# Tuning a nanobody against the Staufen DRBM domain

The target is the DRBM domain of the double-stranded RNA-binding protein Staufen homolog from Aplysia californica.

Target sequence: TPMCLINELARFNKMSHQYTLVDEQGPAHKKTFYVKLKLGDEEYSASGESIKKAQHAAAAIALVETKC

Starting nanobody, numbered sequentially along the chain: QVQLVESGGGLVQPGGSLRLSCVASGFTFYDDDDGLEGWFRQAPGKEREGLSRITLSYGAMTSYSDSVKGRFTISRDNAKNTVYLQMNSLKPEDTAVYYCARLSSSSLTPRAADYWGQGTQVTVSS

Modelled complex:
Amino acid sequence: TPMCLINELARFNKMSHQYTLVDEQGPAHKKTFYVKLKLGDEEYSASGESIKKAQHAAAAIALVETKC
Amino acid sequence: QVQLVESGGGLVQPGGSLRLSCVASGFTFYDDDDGLEGWFRQAPGKEREGLSRITLSYGAMTSYSDSVKGRFTISRDNAKNTVYLQMNSLKPEDTAVYYCARLSSSSLTPRAADYWGQGTQVTVSS
Repeated sequence: TPMCLINELARFNKMSHQYTLVDEQGPAHKKTFYVKLKLGDEEYSASGESIKKAQHAAAAIALVETKC
Repeated sequence: QVQLVESGGGLVQPGGSLRLSCVASGFTFYDDDDGLEGWFRQAPGKEREGLSRITLSYGAMTSYSDSVKGRFTISRDNAKNTVYLQMNSLKPEDTAVYYCARLSSSSLTPRAADYWGQGTQVTVSS
């Protein structure tokens, strides 16, 4: 999965990585969650209809765009 | 039935450390894509105060109140359905009953809690 690959990439490059739940919006039964992934000095943001989906989306973006 | 049971409280000297545990039953952390648990405390005569919360899915994401940031650490072990609060550099003002809670939002207010544990007493005194 993208999150597994980000974990392995961070380990291989000896860099930290950290997800942060930045915000949540919408009614209780249909929230949008906003997550930020910090990968070393890079940051990637995504949203999703669950915390899990937002984390997955941020990792997927990072895999495409990272300079590592 | 969802149940939360705290343990690990007790008497400790100022500057000391304690580790609280919150064991959940009636659901598993892994099955909850939006799952959040938090720690709160209530000192006599005061309102229940939110301290920290952690997401239960995938990569844990944590948040802390300013009053405990840098001294307390929230963590989890999803295989054991358990959330922990490591409390370091304890002060007399940390004396309170500590509660874990299952949260419906990332807010650290008591209204965000769907389920509460029974609480565990922490006393910081010489």

All structures and binding effects here are computed estimates that would need confirming by experiment.

## CDR3 and the target's strand

Does the variant with T to S at position 28 and S to L at position 106 show enhanced affinity over the starting nanobody?

Prediction: Yes, enhanced. In the binder's CDR3 loop, S106 hydrogen-bonds to target E24 through both side chain and backbone. Leucine keeps the backbone bond and trades the other for packing against target L21, D23 and E24, suggesting that this strand suits a nonpolar partner. Binder Y58 also gains contact with target Q55 and H56. Position 28 makes no lasting contact, so leucine is the likelier cause, though it is not tested alone. This variant becomes the reference, the best design so far.

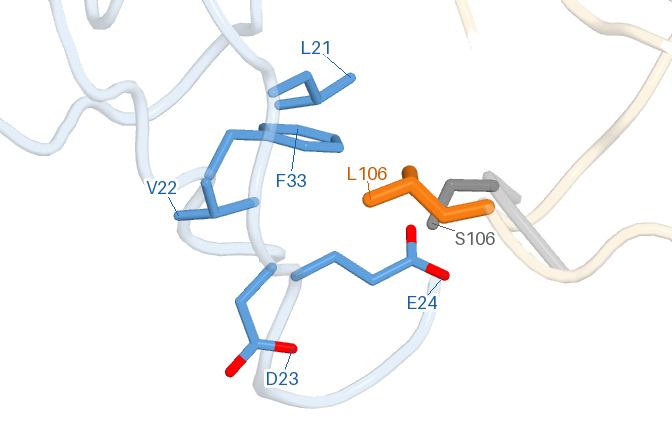
S to L at position 106, with the old side chain gray, the new one orange, and target residues including L21, D23 and E24 blue. Here and below, any dashes link polar atoms that lie close in one sampled model; the description keeps to bonds found in a majority of the models.

Is binding gained or reduced with T to S at position 55 and L to F at position 106?

Prediction: Greatly reduced. Binder T55 rests against target I51, and serine removes a methyl group that may support this contact. Phenylalanine meanwhile puts a rigid ring where leucine lay along the strand. The variant cannot be placed reliably on the target, so neither explanation can be checked. The reference stands.

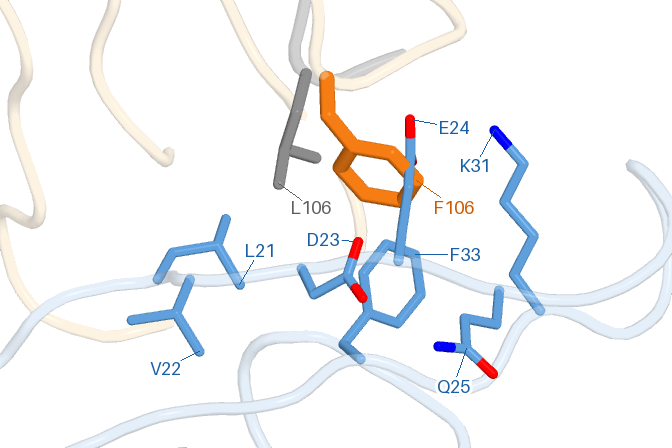
L to F at position 106, overlaid on the earlier design's pose near target L21, D23 and E24.

## CDR1 and CDR2 against the target's helices

Can the variant with L to Y at position 36 and R to Q at position 53 out-bind the reference?

Prediction: No, it falls far short. Binder L36 makes a hydrophobic contact with target I51, while binder R53 only grazes target L21. Tyrosine may be too bulky or polar here, and glutamine removes a positive charge. No dependable bound structure emerges, and the two effects cannot be separated.

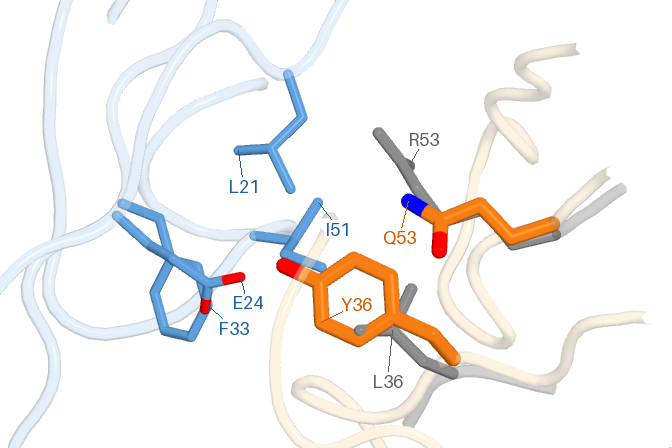
L to Y at position 36 and R to Q at position 53, near target L21 and I51.

How does the variant with Y to V at position 58 and S to I at position 105 bind compared with the reference?

Prediction: It binds much more weakly. Binder Y58 lies against target M3, K52, Q55 and H56 and hydrogen-bonds to H56, a reach valine cannot match. Binder S105 just brushes target E24 and K31, charged neighbors that may suit isoleucine poorly. Both new residues branch near the backbone and could strain their loops, but their contacts are uncertain.

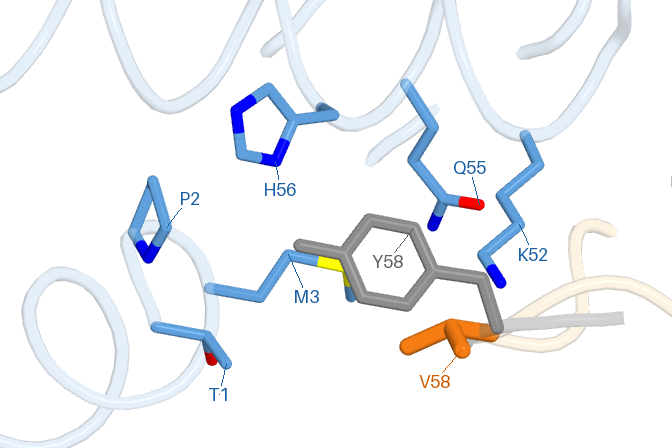
Y to V at position 58, overlaid on the earlier design's pose near target M3, K52, Q55 and H56.

Does combining Y to F at position 58 with L to P at position 106 hurt or help binding?

Prediction: It hurts severely. Phenylalanine lacks the hydroxyl that probably bonds to target H56. Proline restricts the backbone and has no amide hydrogen, which could disrupt the bond to target E24. With no trustworthy model of the complex, either mutation could be responsible.

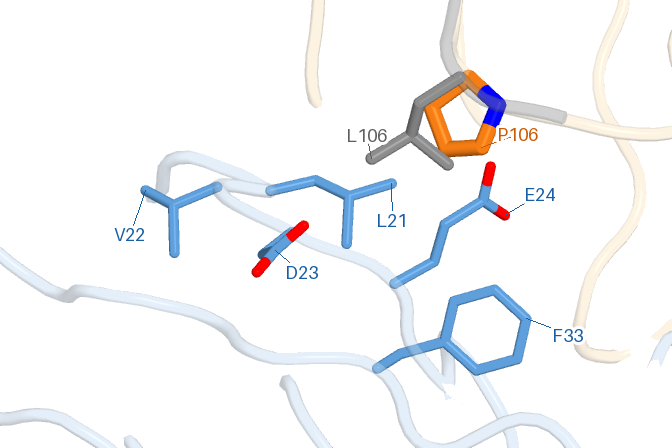
L to P at position 106, overlaid on the earlier design's pose near target L21, D23 and E24.

Does the variant with Y to W at position 58 and M to Q at position 61 show enhanced affinity?

Prediction: No, sharply diminished. Binder M61 nestles among target Y19, T20, L21, V35 and Q55. Glutamine is similar in length, but its polar amide may suit this largely hydrophobic patch badly. Tryptophan could also crowd the helix around target K52. Both ideas are tentative, since the binding geometry is unresolved.

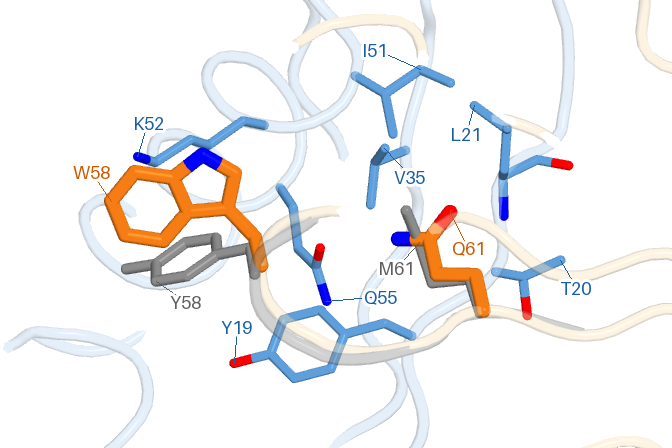
Y to W at position 58 and M to Q at position 61, overlaid on the earlier design's pose near target Y19, L21, V35 and Q55.

Is binding gained or reduced with L to Q at position 36?

Prediction: Greatly reduced. This mutation alone leaves the nanobody without a credible placement. It replaces the hydrophobic partner of target I51 with an amide of similar size, suggesting that nonpolar character matters here.

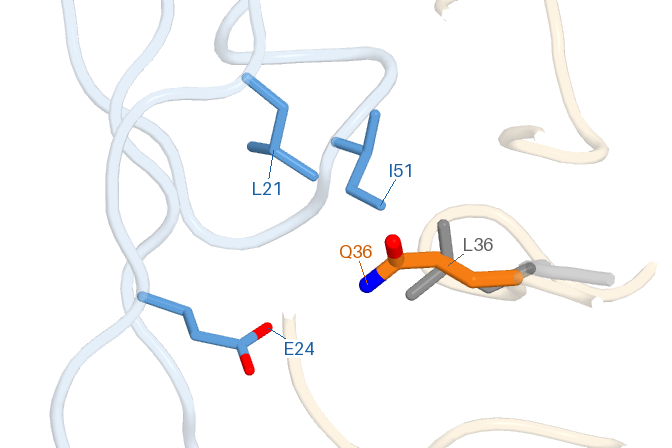
L to Q at position 36, near target L21, E24 and I51.

Can the variant with L to Y at position 36 and S to N at position 105 out-bind the reference?

Prediction: No, it falls far short. Asparagine enlarges a binder residue that scarcely reaches the target, while tyrosine again replaces the leucine beside target I51. The new contacts cannot be established, but the recurring losses cast suspicion on position 36.

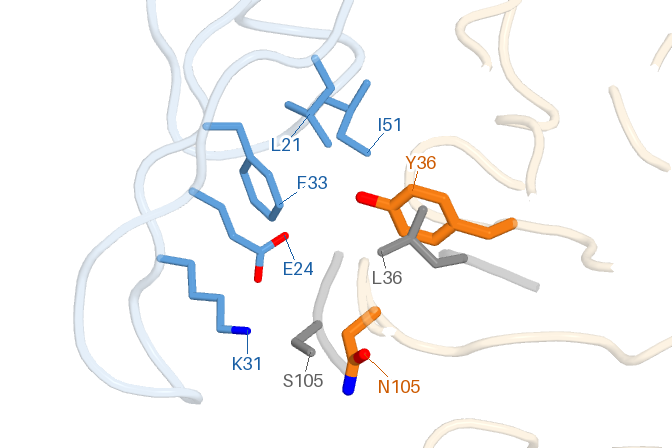
L to Y at position 36 and S to N at position 105, near target E24, K31 and I51.

How does the variant with S to A at position 57 and Y to G at position 58 bind compared with the reference?

Prediction: It binds more tightly. Binder A57 settles against target K52, which serine only skimmed. G58 gives up tyrosine's broad contacts and merely brushes target K52 and Q55, so the ring is dispensable in this pairing. Glycine may let CDR2 turn in a way that valine and the aromatic residues resist, though neither mutation is isolated. Both join the reference.

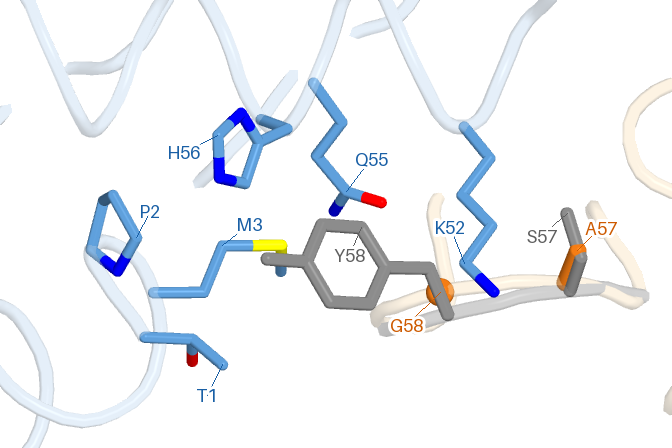
S to A at position 57 and Y to G at position 58, near target M3, K52, Q55 and H56.

## The CDR1 and CDR3 side of the interface

Does combining D to N at position 34 with L to F at position 106 hurt or help binding?

Prediction: It hurts. Binder N34 retains aspartate's contacts with target F33 and S50 and its hydrogen bond to the target I51 backbone. F106 keeps leucine's contacts and adds target V22. The contacts do not explain the loss, and touching more residues evidently need not improve a design.

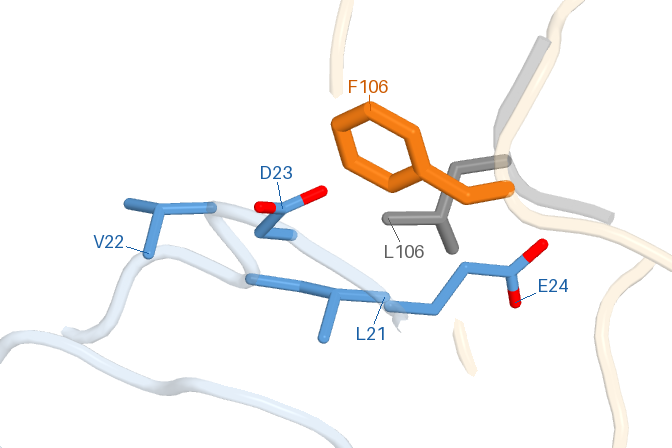
L to F at position 106, near target L21, V22, D23 and E24.

Does the variant with Y to D at position 30 show enhanced affinity?

Prediction: Yes, enhanced. Neither residue touches the target consistently, so direct contacts offer no explanation. Aspartate might alter the shape of CDR1 or attract the target's lysines from a distance. The mutation is carried forward.

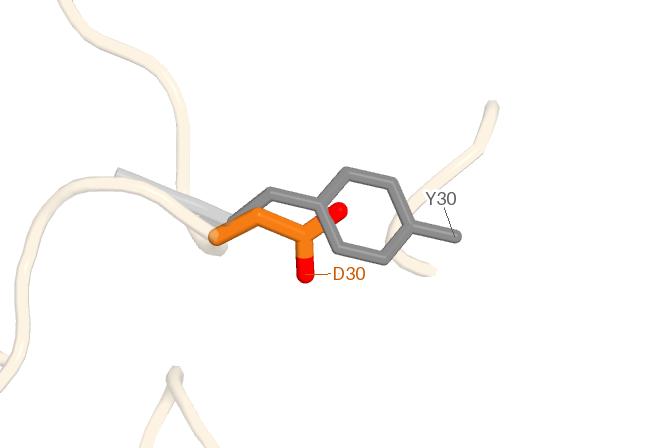
Y to D at position 30, with no target residue close enough to draw.

Is binding gained or reduced with E to M at position 37 and L to P at position 106?

Prediction: Greatly reduced. Binder P106 still meets target L21 and E24, but loses the D23 contact and the backbone bond to E24. Position 37 has no stable target contact either way, making proline the likelier cause. Contact gained between binder A57 and target K52 does not compensate.

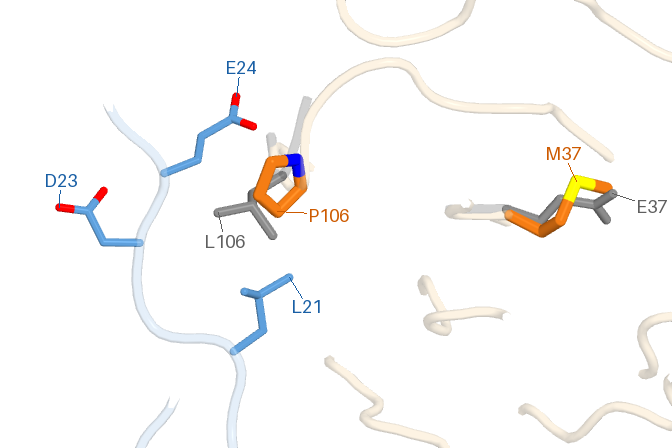
E to M at position 37 and L to P at position 106, with target L21, D23 and E24.

Can the variant with only L to P at position 106 out-bind the reference?

Prediction: No, it falls far short. The packing against target D23 and the backbone bond to target E24 vanish again. Proline alone is enough, plausibly because its ring removes the amide hydrogen and cannot reach as far as leucine.

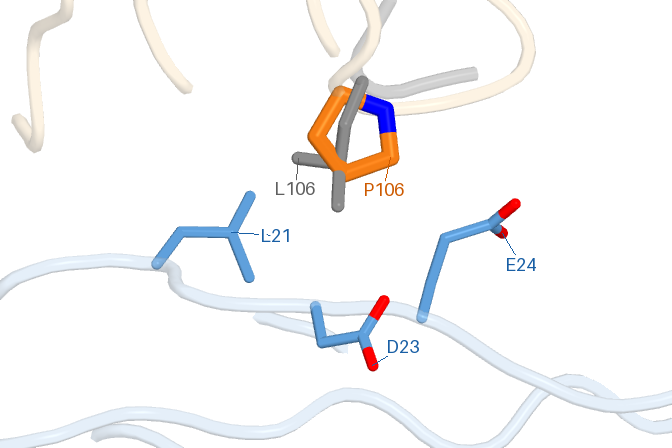
L to P at position 106, near target L21, D23 and E24.

How does the variant with L to Y at position 36 and L to P at position 106 bind compared with the reference?

Prediction: It binds much more weakly. The binder gives up one leucine against target I51 and another along the strand, and no convincing complex is found. This agrees with the earlier variants carrying either mutation, although proline alone could account for a large loss.

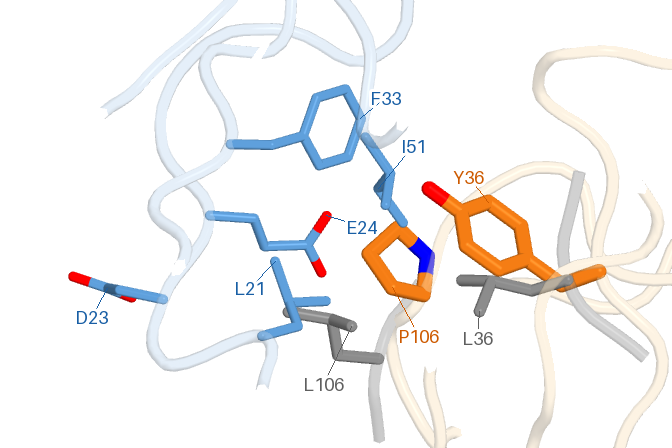
L to Y at position 36 and L to P at position 106, near target L21, E24 and I51.

## Backbone bonds around target I51 and Q55

Does combining D to E at position 33 with G to R at position 59 hurt or help binding?

Prediction: It hurts. Binder E33 keeps the backbone bonds to target I51 and K52 and adds a hydrogen bond to target S50. R59 keeps its backbone bond to target Q55, lies against target M3, H17, Y19 and Q55, and bonds to H17. Binder A57 also gains contact with target K52. These additions leave the loss unexplained, though ordering longer side chains or replacing a flexible glycine may carry a cost.

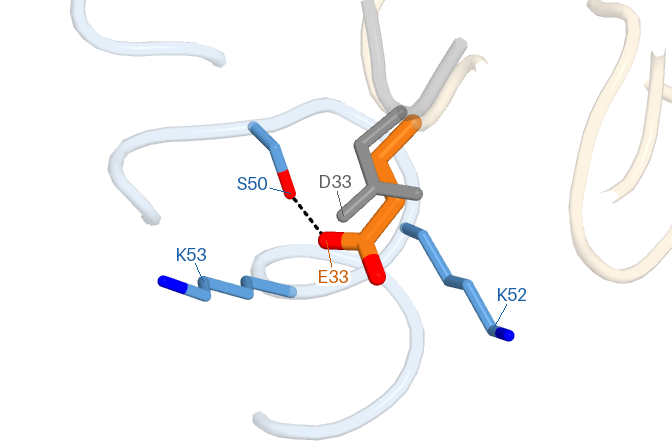
D to E at position 33, near target S50, K52 and K53.

Does the variant with D to S at position 34 and E to M at position 37 show enhanced affinity?

Prediction: Yes, enhanced. Binder S34 preserves the contact with target F33 and the bond to the target I51 backbone, while its packing shifts from S50 to I51. A small neutral residue may fit these hydrophobic neighbors better than aspartate or asparagine. Binder A57 again picks up target K52, a contact that varies between models. M37 makes no steady contact but could contribute indirectly. Both mutations are kept.

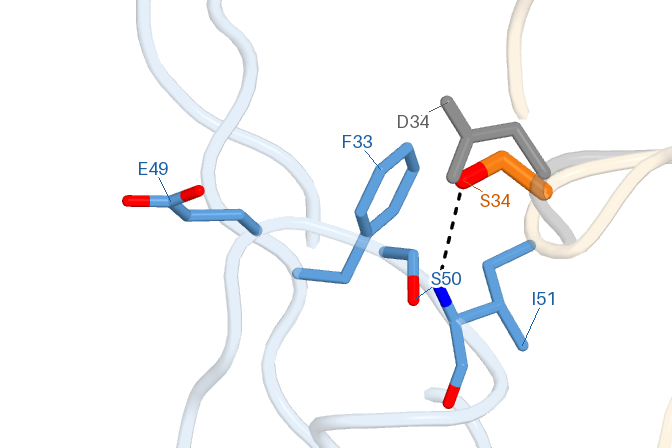
D to S at position 34, near target F33, S50 and I51.

## The whole interface

The best design overall, predicted to bind far better than the start, carries S28, D30, S34, M37, A57, G58 and L106.

Final sequence: QVQLVESGGGLVQPGGSLRLSCVASGFSFDDDDSGLMGWFRQAPGKEREGLSRITLAGGAMTSYSDSVKGRFTISRDNAKNTVYLQMNSLKPEDTAVYYCARLSSLSLTPRAADYWGQGTQVTVSS

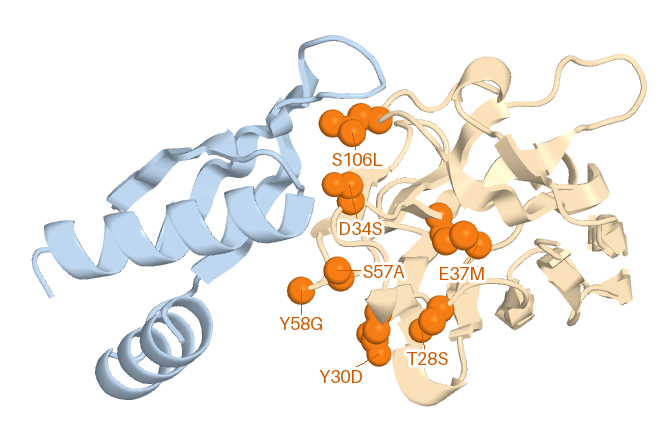
The final complex, with the target pale blue, the binder pale orange, and side chains that differ from the start as orange spheres.

The predictions favor nonpolar, nonaromatic side chains at the main contacts: binder L36 against target I51, M61 among target Y19, T20, L21 and V35, and L106 along target L21, D23 and E24. Compact residues surround them, with S34 beside target F33, T55 against target I51, and A57 against target K52, followed by G58. Backbone hydrogen bonds link binder D33 to target I51 and K52, G59 to target Q55, S104 to target K31, and L106 to target E24.

They argue most directly against glutamine at binder position 36 and proline at 106. Evidence from paired mutations also discourages tyrosine at 36, glutamine at 61, phenylalanine at 106, and longer side chains at 33 and 59. Overall, the predictions favor covering the target's hydrophobic patches with moderately sized side chains while leaving the loops free to make their backbone bonds.